Side-chain swaps in a minibinder for L-2,4-diaminobutyric acid acetyltransferase

The target was L-2,4-diaminobutyric acid acetyltransferase from Alcaligenaceae.

Target sequence: MIDTALNTSQTYSQHSQAEGAAQNNSHQLRAPARADGYDIWQLISQCPPLDLNSVYSYLLLCEHFDKTCVVAQANGQIDGFVSAYQPPDKADVLFIWQVAVHERGRGHGLGQQMLSSLLERPNLAHIRYLETTVGPDNAASRRMFAAVARNMGAGIEESPLFEPELFGPEAHDDERLLKIGPLRPTPG

Starting binder sequence: SEPGEPLTAQERLLIMLAGLYNSPRPRSPEEVREFYARIRAARTTADGERVLRAFLRGEDVTEVRFS

Here is the predicted structure of the unmutated complex.
């Protein structure tokens, strides 16, 4: 069976909103390209406590998942990254794997901007739900996804990700599924 | 990871999904099961990448040789 212990991102977007006078929303949001893989790895390495995966993982994401991932770039630097994929057995679901926002990009809702930009893509117009996993102690990610749900006028549900611990000691009970939806269809 | 490094569970998942997303032809359930079995059996990033490339070229992954 597919290993569903994928890491969920933790954003450090606190409620401190420091609006920059000149460049409040200066990030360009775009699909990643193969050449971005190492720079994305570096971004993640600077975003504790996100789990850092191999450079190869980020190269795979950039090359084969570009249509469901987004980078945020400003001043030649990648300040944000969302990795996501469509589960093969859930045609209207986008599963969010990691949401990373560099300290330079915090305070402006960049995580929400990236997710909104992603859902506006024509190839994702059919998506009705976002799903993600969060650890029990990851309040920052829960707050971010709750804000996403509110901004989209959608509900949010939390449920057990997996059955009892007898299938593994590795904290399957520590990870929970968040499901956000239904989302309004985007005119496309 | 470097080509000879052990595949992680996450890399296996990404490779499996990449194959499903990007196969150049419809694959039977048996072909998909064979692809997954080969990825589970691959021990290194080089072997995993070799299986993925074969699958993305439309080839029979049971013929892929591990190094």
């Amino acid at each position: 069976m597919i290993d569903t212990a994928l890491n969920t991102s933790q954003t450090y977007s606190q409620h401190s909103q420091a609006e920059g006078a000149a460049q409040n929303n200066s990030h360009q949001l775009r699909a990643p390209a193969r050449a971005d893989g190492y720079d994305i790895w570096q971004l993640i390495s600077q975003c504790p406590p996100l789990d850092l995966n191999s450079v190869y993982s980020y190269l795979l994401l950039c090359e084969h998942f570009d249509k469901t991932c987004v980078v945020a770039q400003a001043n030649g630097q990648i300040d944000g990254f969302v990795s996501a994929y469509q589960p093969p057995d859930k045609a209207d679901v986008l599963f969010i794997w990691q949401v990373a926002v560099h300290e330079r990009g915090r305070g402006h809702g960049l995580g929400q901007q990236m997710l909104s930009s992603l859902l506006e893509r024509p190839n994702l117009a059919h998506i009705r739900y976002l799903e993600t996993t969060v650890g029990p102690d990851n309040a920052a990610s829960r707050r971010m996804f709750a804000a996403v749900a509110r901004n989209m006028g959608a509900g949010i549900e939390e449920s057990p990700l997996f059955e009892p611990e007898l299938f593994g000691p590795e904290a399957h009970d520590d990870e929970r599924l968040l499901k956000i939806g239904p989302l309004r269809p985007t005119p496309g | 990871s470097e080509p000879g490094e052990p595949l992680t569970a996450q890399e296996r998942l990404l490779i499996m999904l990449a194959g499903l997303y990007n196969s150049p032809r419809p694959r039977s359930p048996e072909e998909v099961r064979e692809f997954y079995a080969r990825i589970r059996a691959a021990r290194t990033t080089a072997d995993g990448e070799r299986v993925l490339r074969a699958f993305l070229r439309g080839e029979d992954v049971t013929e892929v040789r591990f190094s």

Every structure and outcome described here reflects a computer prediction of the interface, and none was measured in a laboratory.

The first step put aspartate in place of the binder's Pro26, a loop residue with no steady target contact, and tryptophan in place of Thr45, which lay in helix 3 against the target's Tyr56. As far as predicted binding went, the pair was highly detrimental. The variant could not be placed on the target with confidence. Tryptophan may have been too bulky beside Tyr56, but neither swap was tested alone.

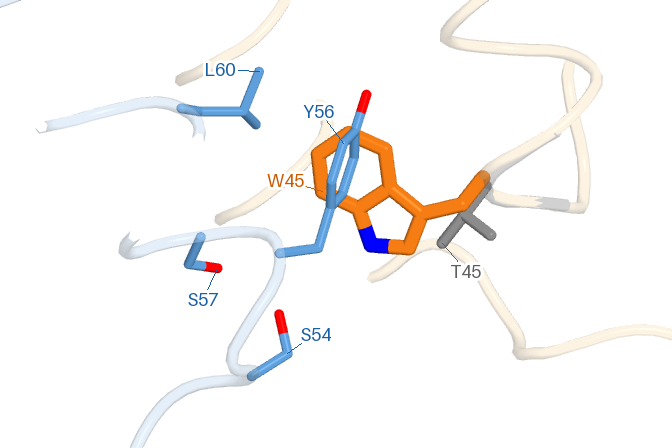
Tryptophan in place of Thr45 near target Tyr56 and Leu60, laid onto the earlier pose, with the old side chain gray, the new one orange and target residues blue. Each close-up shows one of several predicted models, with close polar atoms joined by dashes; some don't hold up in repeat predictions, and the text doesn't count them.

The next step examined aspartate in place of Ala9 and phenylalanine in place of Leu13, both in helix 1. Ala9 had no lasting contact, while Leu13 touched the target's Leu6. Predicted binding was enhanced, and this variant became the template, the design on which further swaps were made. Phe13 lay against the target's Tyr85 and Trp97, whereas Asp9 found no partner. Aromatic packing was a plausible source of the gain, though a contribution from the aspartate could not be excluded.

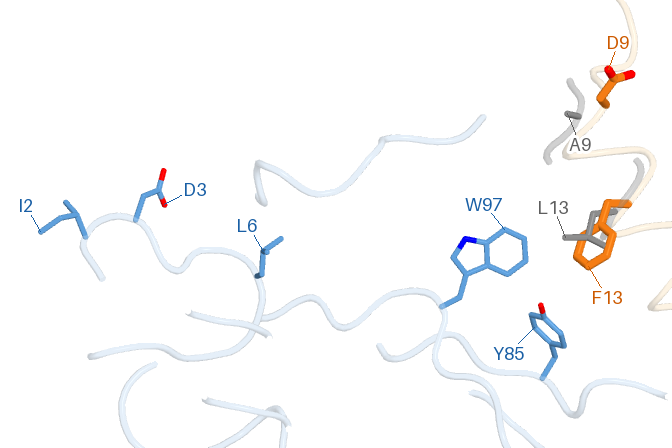
Phenylalanine in place of Leu13 and aspartate in place of Ala9, with target Leu6, Tyr85 and Trp97.

Tyrosine in place of Asn22 was then paired with phenylalanine in place of Tyr36. Asn22, in helix 1, hydrogen-bonded to the backbone of the target's His64, and Tyr36, in helix 2, made no regular contact. Were the binder to take on both, the expected result would be a large loss of binding. No reliable bound arrangement emerged. Trading a small amide for a large ring may have disturbed the fit near His64, or the helix 2 swap may have affected the binder's own fold.

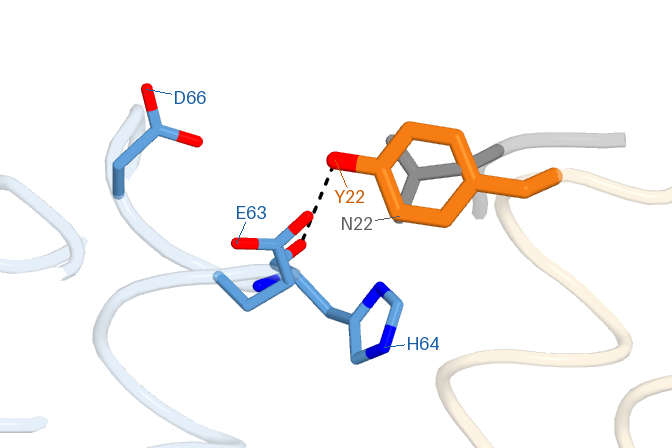
Tyrosine in place of Asn22, with target Glu63, His64 and Asp66.

Another step tried tyrosine in place of Thr45, the helix 3 neighbor of the target's Tyr56. The swap was unfavorable for modelled binding. The new ring still touched Tyr56, and the binder's Arg53 was no longer near the like-charged target Arg34, so the contacts did not explain the decline. Together with the tryptophan variant, it suggested that this position suited a small side chain.

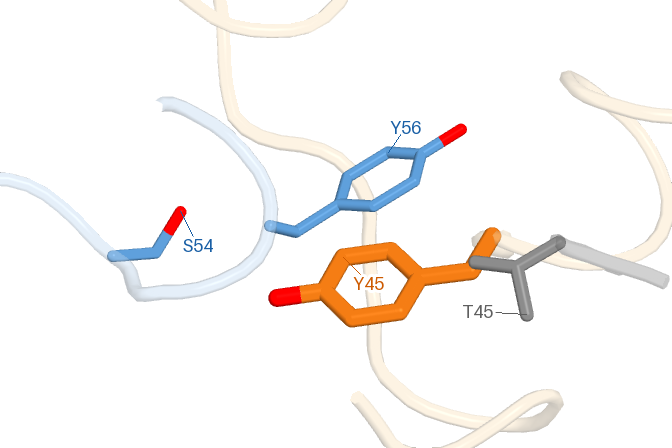
Tyrosine in place of Thr45, with target Ser54 and Tyr56.

Next came phenylalanine in place of Leu20, a helix 1 residue that only grazed the target's Pro88. Against the template, predicted binding was a tie, and leucine stayed. The ring rested more fully on Pro88, but extra contact with this loop apparently added little.

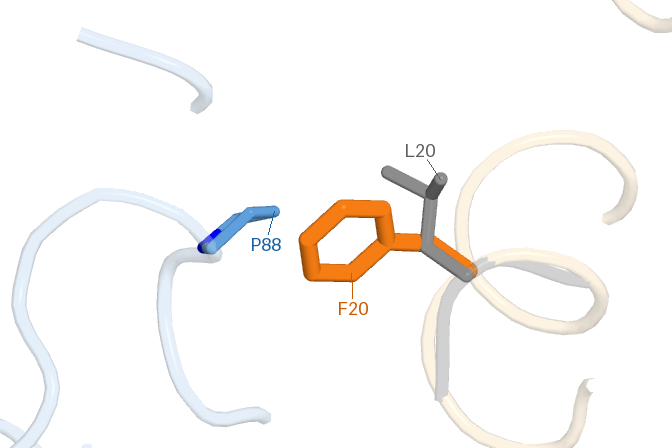
Phenylalanine in place of Leu20, with target Pro88.

The following step put tryptophan in place of Gly48, which brushed the target's Tyr56 from helix 3. For computed binding, the swap was strongly detrimental. The prediction gave no dependable placement of the binder. Glycine lets a helix approach its neighbors closely, and there was probably no room for an indole ring.

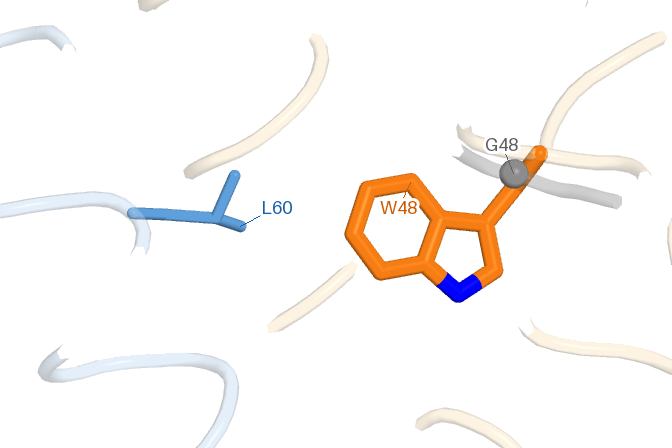
Tryptophan in place of Gly48, with target Leu60.

Tyrosine was then examined in place of Ile15, which sat in helix 1 against the target's Tyr56 and Leu60. Predicted binding was greatly diminished. The binder's position became uncertain, perhaps because a long ring with a polar tip could not fit the space that isoleucine had filled.

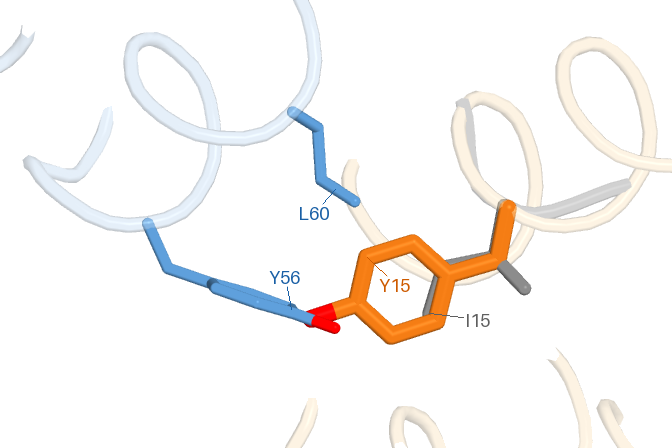
Tyrosine in place of Ile15, laid onto the earlier pose, with target Tyr56 and Leu60.

Glutamine in place of the same Ile15 came together with methionine in place of Ala18, a helix 1 residue touching the target's His64 and Phe65. Adopting both would be expected to bring a severe loss of binding. No trustworthy complex was obtained. Glutamine made a hydrophobic contact polar, and methionine added length where a methyl group already reached the target, so either could have been responsible.

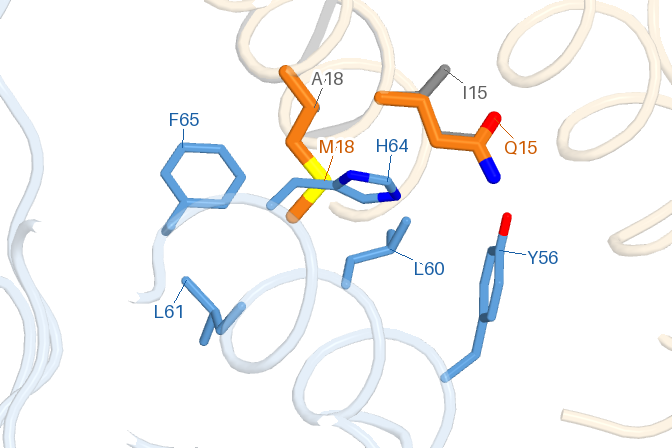
Glutamine in place of Ile15 and methionine in place of Ala18, laid onto the earlier pose, with target Tyr56, Leu60, His64 and Phe65.

The next swap was phenylalanine in place of the binder's Leu56, in helix 3, which made only glancing contact with the target's His64. It was very unfavorable for predicted binding. The ring did settle against His64, so the contacts offered no clear reason for the loss.

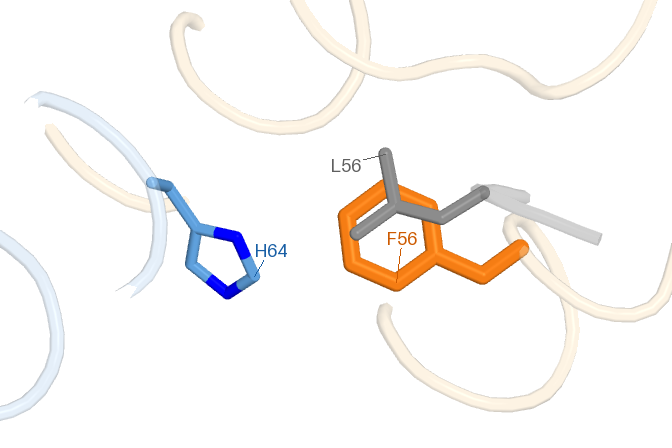
Phenylalanine in place of binder Leu56, with target His64.

Valine in place of Gln10 followed. In helix 1 of the template, the glutamine lay against the target's Asn53 and hydrogen-bonded to it. In modelled binding the advantage went to the variant, which became the template. Val10 gave up the hydrogen bond but touched both Asn53 and the target's Trp97. Elsewhere on the binder, Phe13 lost its contact with Trp97 and Leu20 settled onto the target's Pro88. A compact nonpolar group beside Trp97 seemed to be worth more than the polar bond.

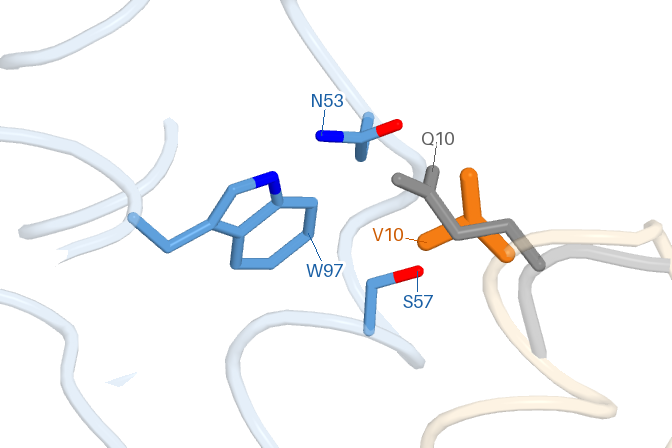
Valine in place of Gln10, with target Asn53, Ser57 and Trp97.

A further step combined serine in place of Ala18 with leucine in place of Glu49. Ala18 rested on the target's His64 and Phe65, while Glu49, in helix 3, touched and hydrogen-bonded to the target's Tyr56. As far as predicted binding went, the combination was severely detrimental. The binder had no well-defined position on the target. Burying a hydroxyl or removing the carboxylate might each have been costly, and this step could not separate them.

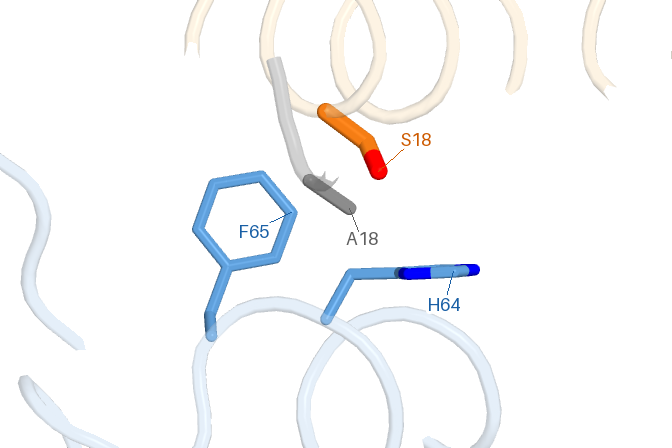
Serine in place of Ala18, with target His64 and Phe65.

Aspartate was examined next in place of Glu11, a helix 1 residue that hydrogen-bonded to the target's Ser54 and leaned on its Tyr56. Computed binding was enhanced, and the swap joined the template. Asp11 kept both contacts, and the binder's Leu7 now reached Tyr56 too. The shorter side chain may have allowed a closer fit at this end of the helix. The gain came even though binder Asn22 lost its bond to the target's His64 backbone and binder Glu49 now lay near the like-charged target Glu63.

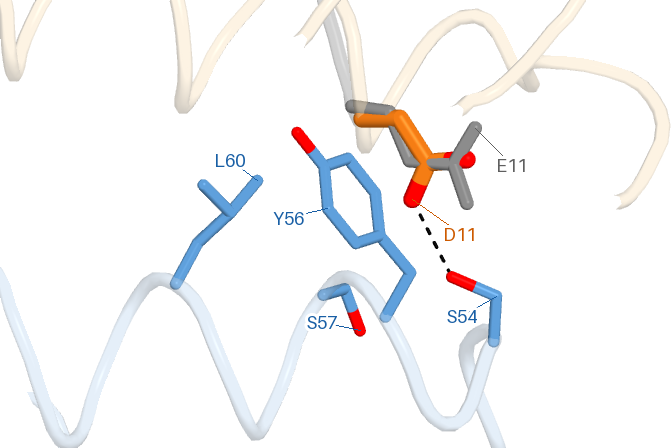
Aspartate in place of Glu11, with target Ser54, Tyr56, Ser57 and Leu60.

Then came tryptophan in place of Glu49, which still hydrogen-bonded to the target's Tyr56 while sitting near its Glu63. Were the binder to take this on, the predicted result would be a large loss of binding. Trp49 also hydrogen-bonded to Tyr56 and lay against both it and the target's Leu60, and the backbone of binder Thr45 gained a bond to Tyr56. However, the binder's Arg53 lost its salt bridge to Glu63, along with its proximity to the target's Arg34. Losing that bridge may have outweighed the added contacts.

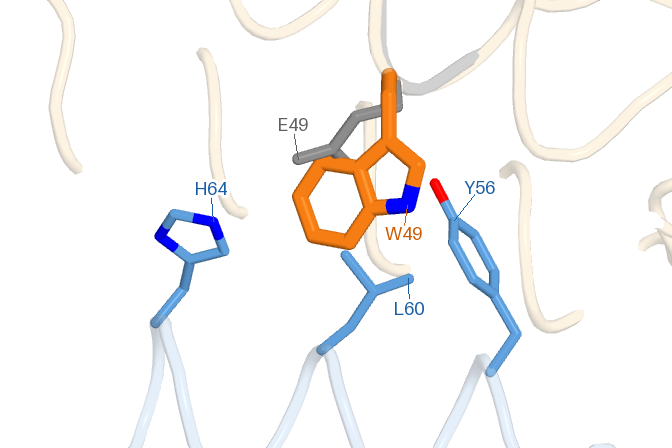
Tryptophan in place of Glu49, with target Tyr56, Leu60 and His64.

Leucine in place of Glu49 was also tried alone, replacing the same hydrogen-bond partner of the target's Tyr56. It was highly unfavorable for modelled binding. Leu49 scarcely reached Tyr56, and binder Arg53 again lost its bridge to the target's Glu63. Since both replacements shared that loss, the glutamate may have served to position Arg53, one helical turn away. This swap could also have accounted for the earlier result with Ser18, leaving the serine's own effect unknown.

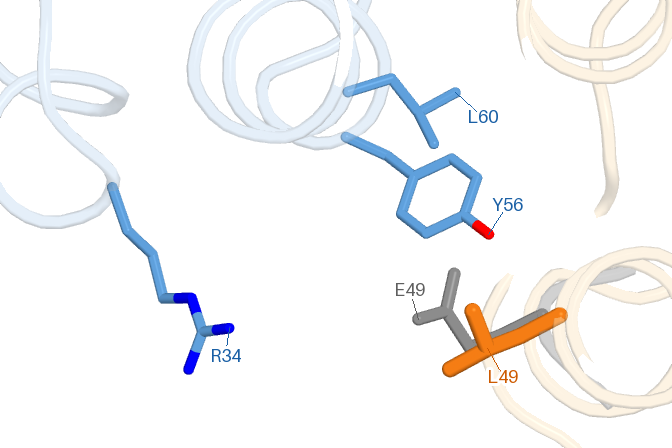
Leucine in place of Glu49, with target Arg34, Tyr56 and Leu60.

Another step put threonine in place of Asp11, which bonded to the target's Ser54 and touched its Tyr56. In predicted binding, the template held a wide advantage. Thr11 still touched Tyr56 but made no bond to Ser54, and the binder's Leu7 and Leu14 lost contact with the target's Tyr56 and Leu60, respectively. Separating binder Glu49 from target Glu63 did not compensate. Both acidic residues had reached Ser54, so a carboxylate probably helped anchor this end of helix 1.

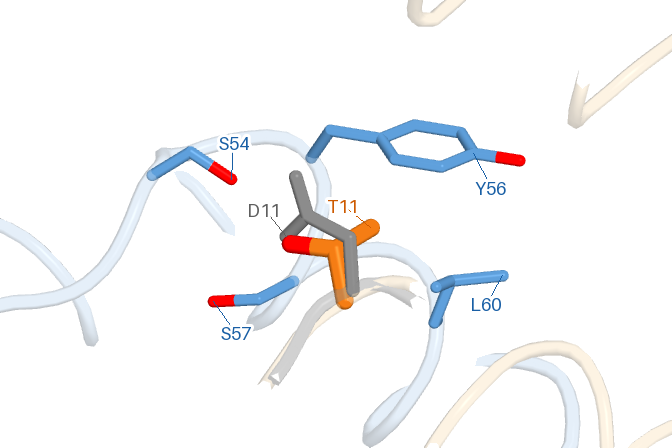
Threonine in place of Asp11, with target Ser54, Tyr56, Ser57 and Leu60.

The best design overall carried Asp9, Val10, Asp11 and Phe13. Its interface was modelled with confidence, and its predicted binding was far better than that of the starting binder.

Final binder sequence: SEPGEPLTDVDRFLIMLAGLYNSPRPRSPEEVREFYARIRAARTTADGERVLRAFLRGEDVTEVRFS

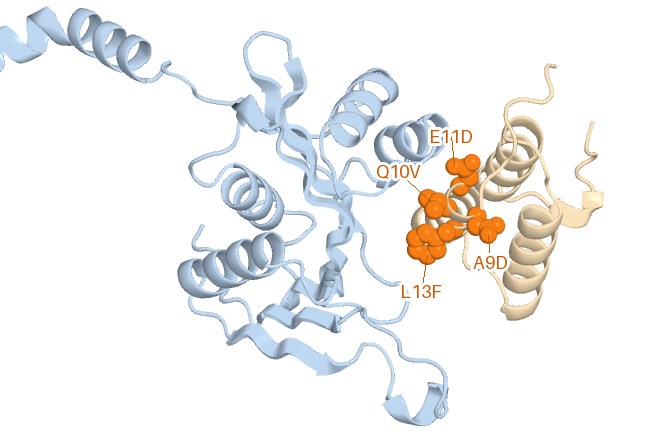
The whole final complex, with the target pale blue, the binder pale orange and the side chains that differ from the start as orange spheres.

For this target, the predictions favored a largely nonpolar face on helix 1. The binder's Leu14 lay against target Leu60, Leu61, Phe65 and Trp97, and its Leu17 and Tyr21 against target Phe65 and Tyr85, though these binder positions were never varied. Among those tested, the preferences were a compact hydrophobic residue at position 10, a short acidic one at 11 to bond with target Ser54, and isoleucine at 15. Paired swaps gave weaker support to an aromatic ring at 13, alanine at 18 and asparagine at 22, while position 20 accepted leucine or phenylalanine.

On helix 3, the predictions favored small residues at 45 and 48, leucine at 56, and glutamate at 49 alongside the salt bridge from binder Arg53 to target Glu63. They argued against removing the acid at 11 or 49, and against aromatic bulk at 15, 45, 48, 49 or 56, even where a larger ring made more contact with the target.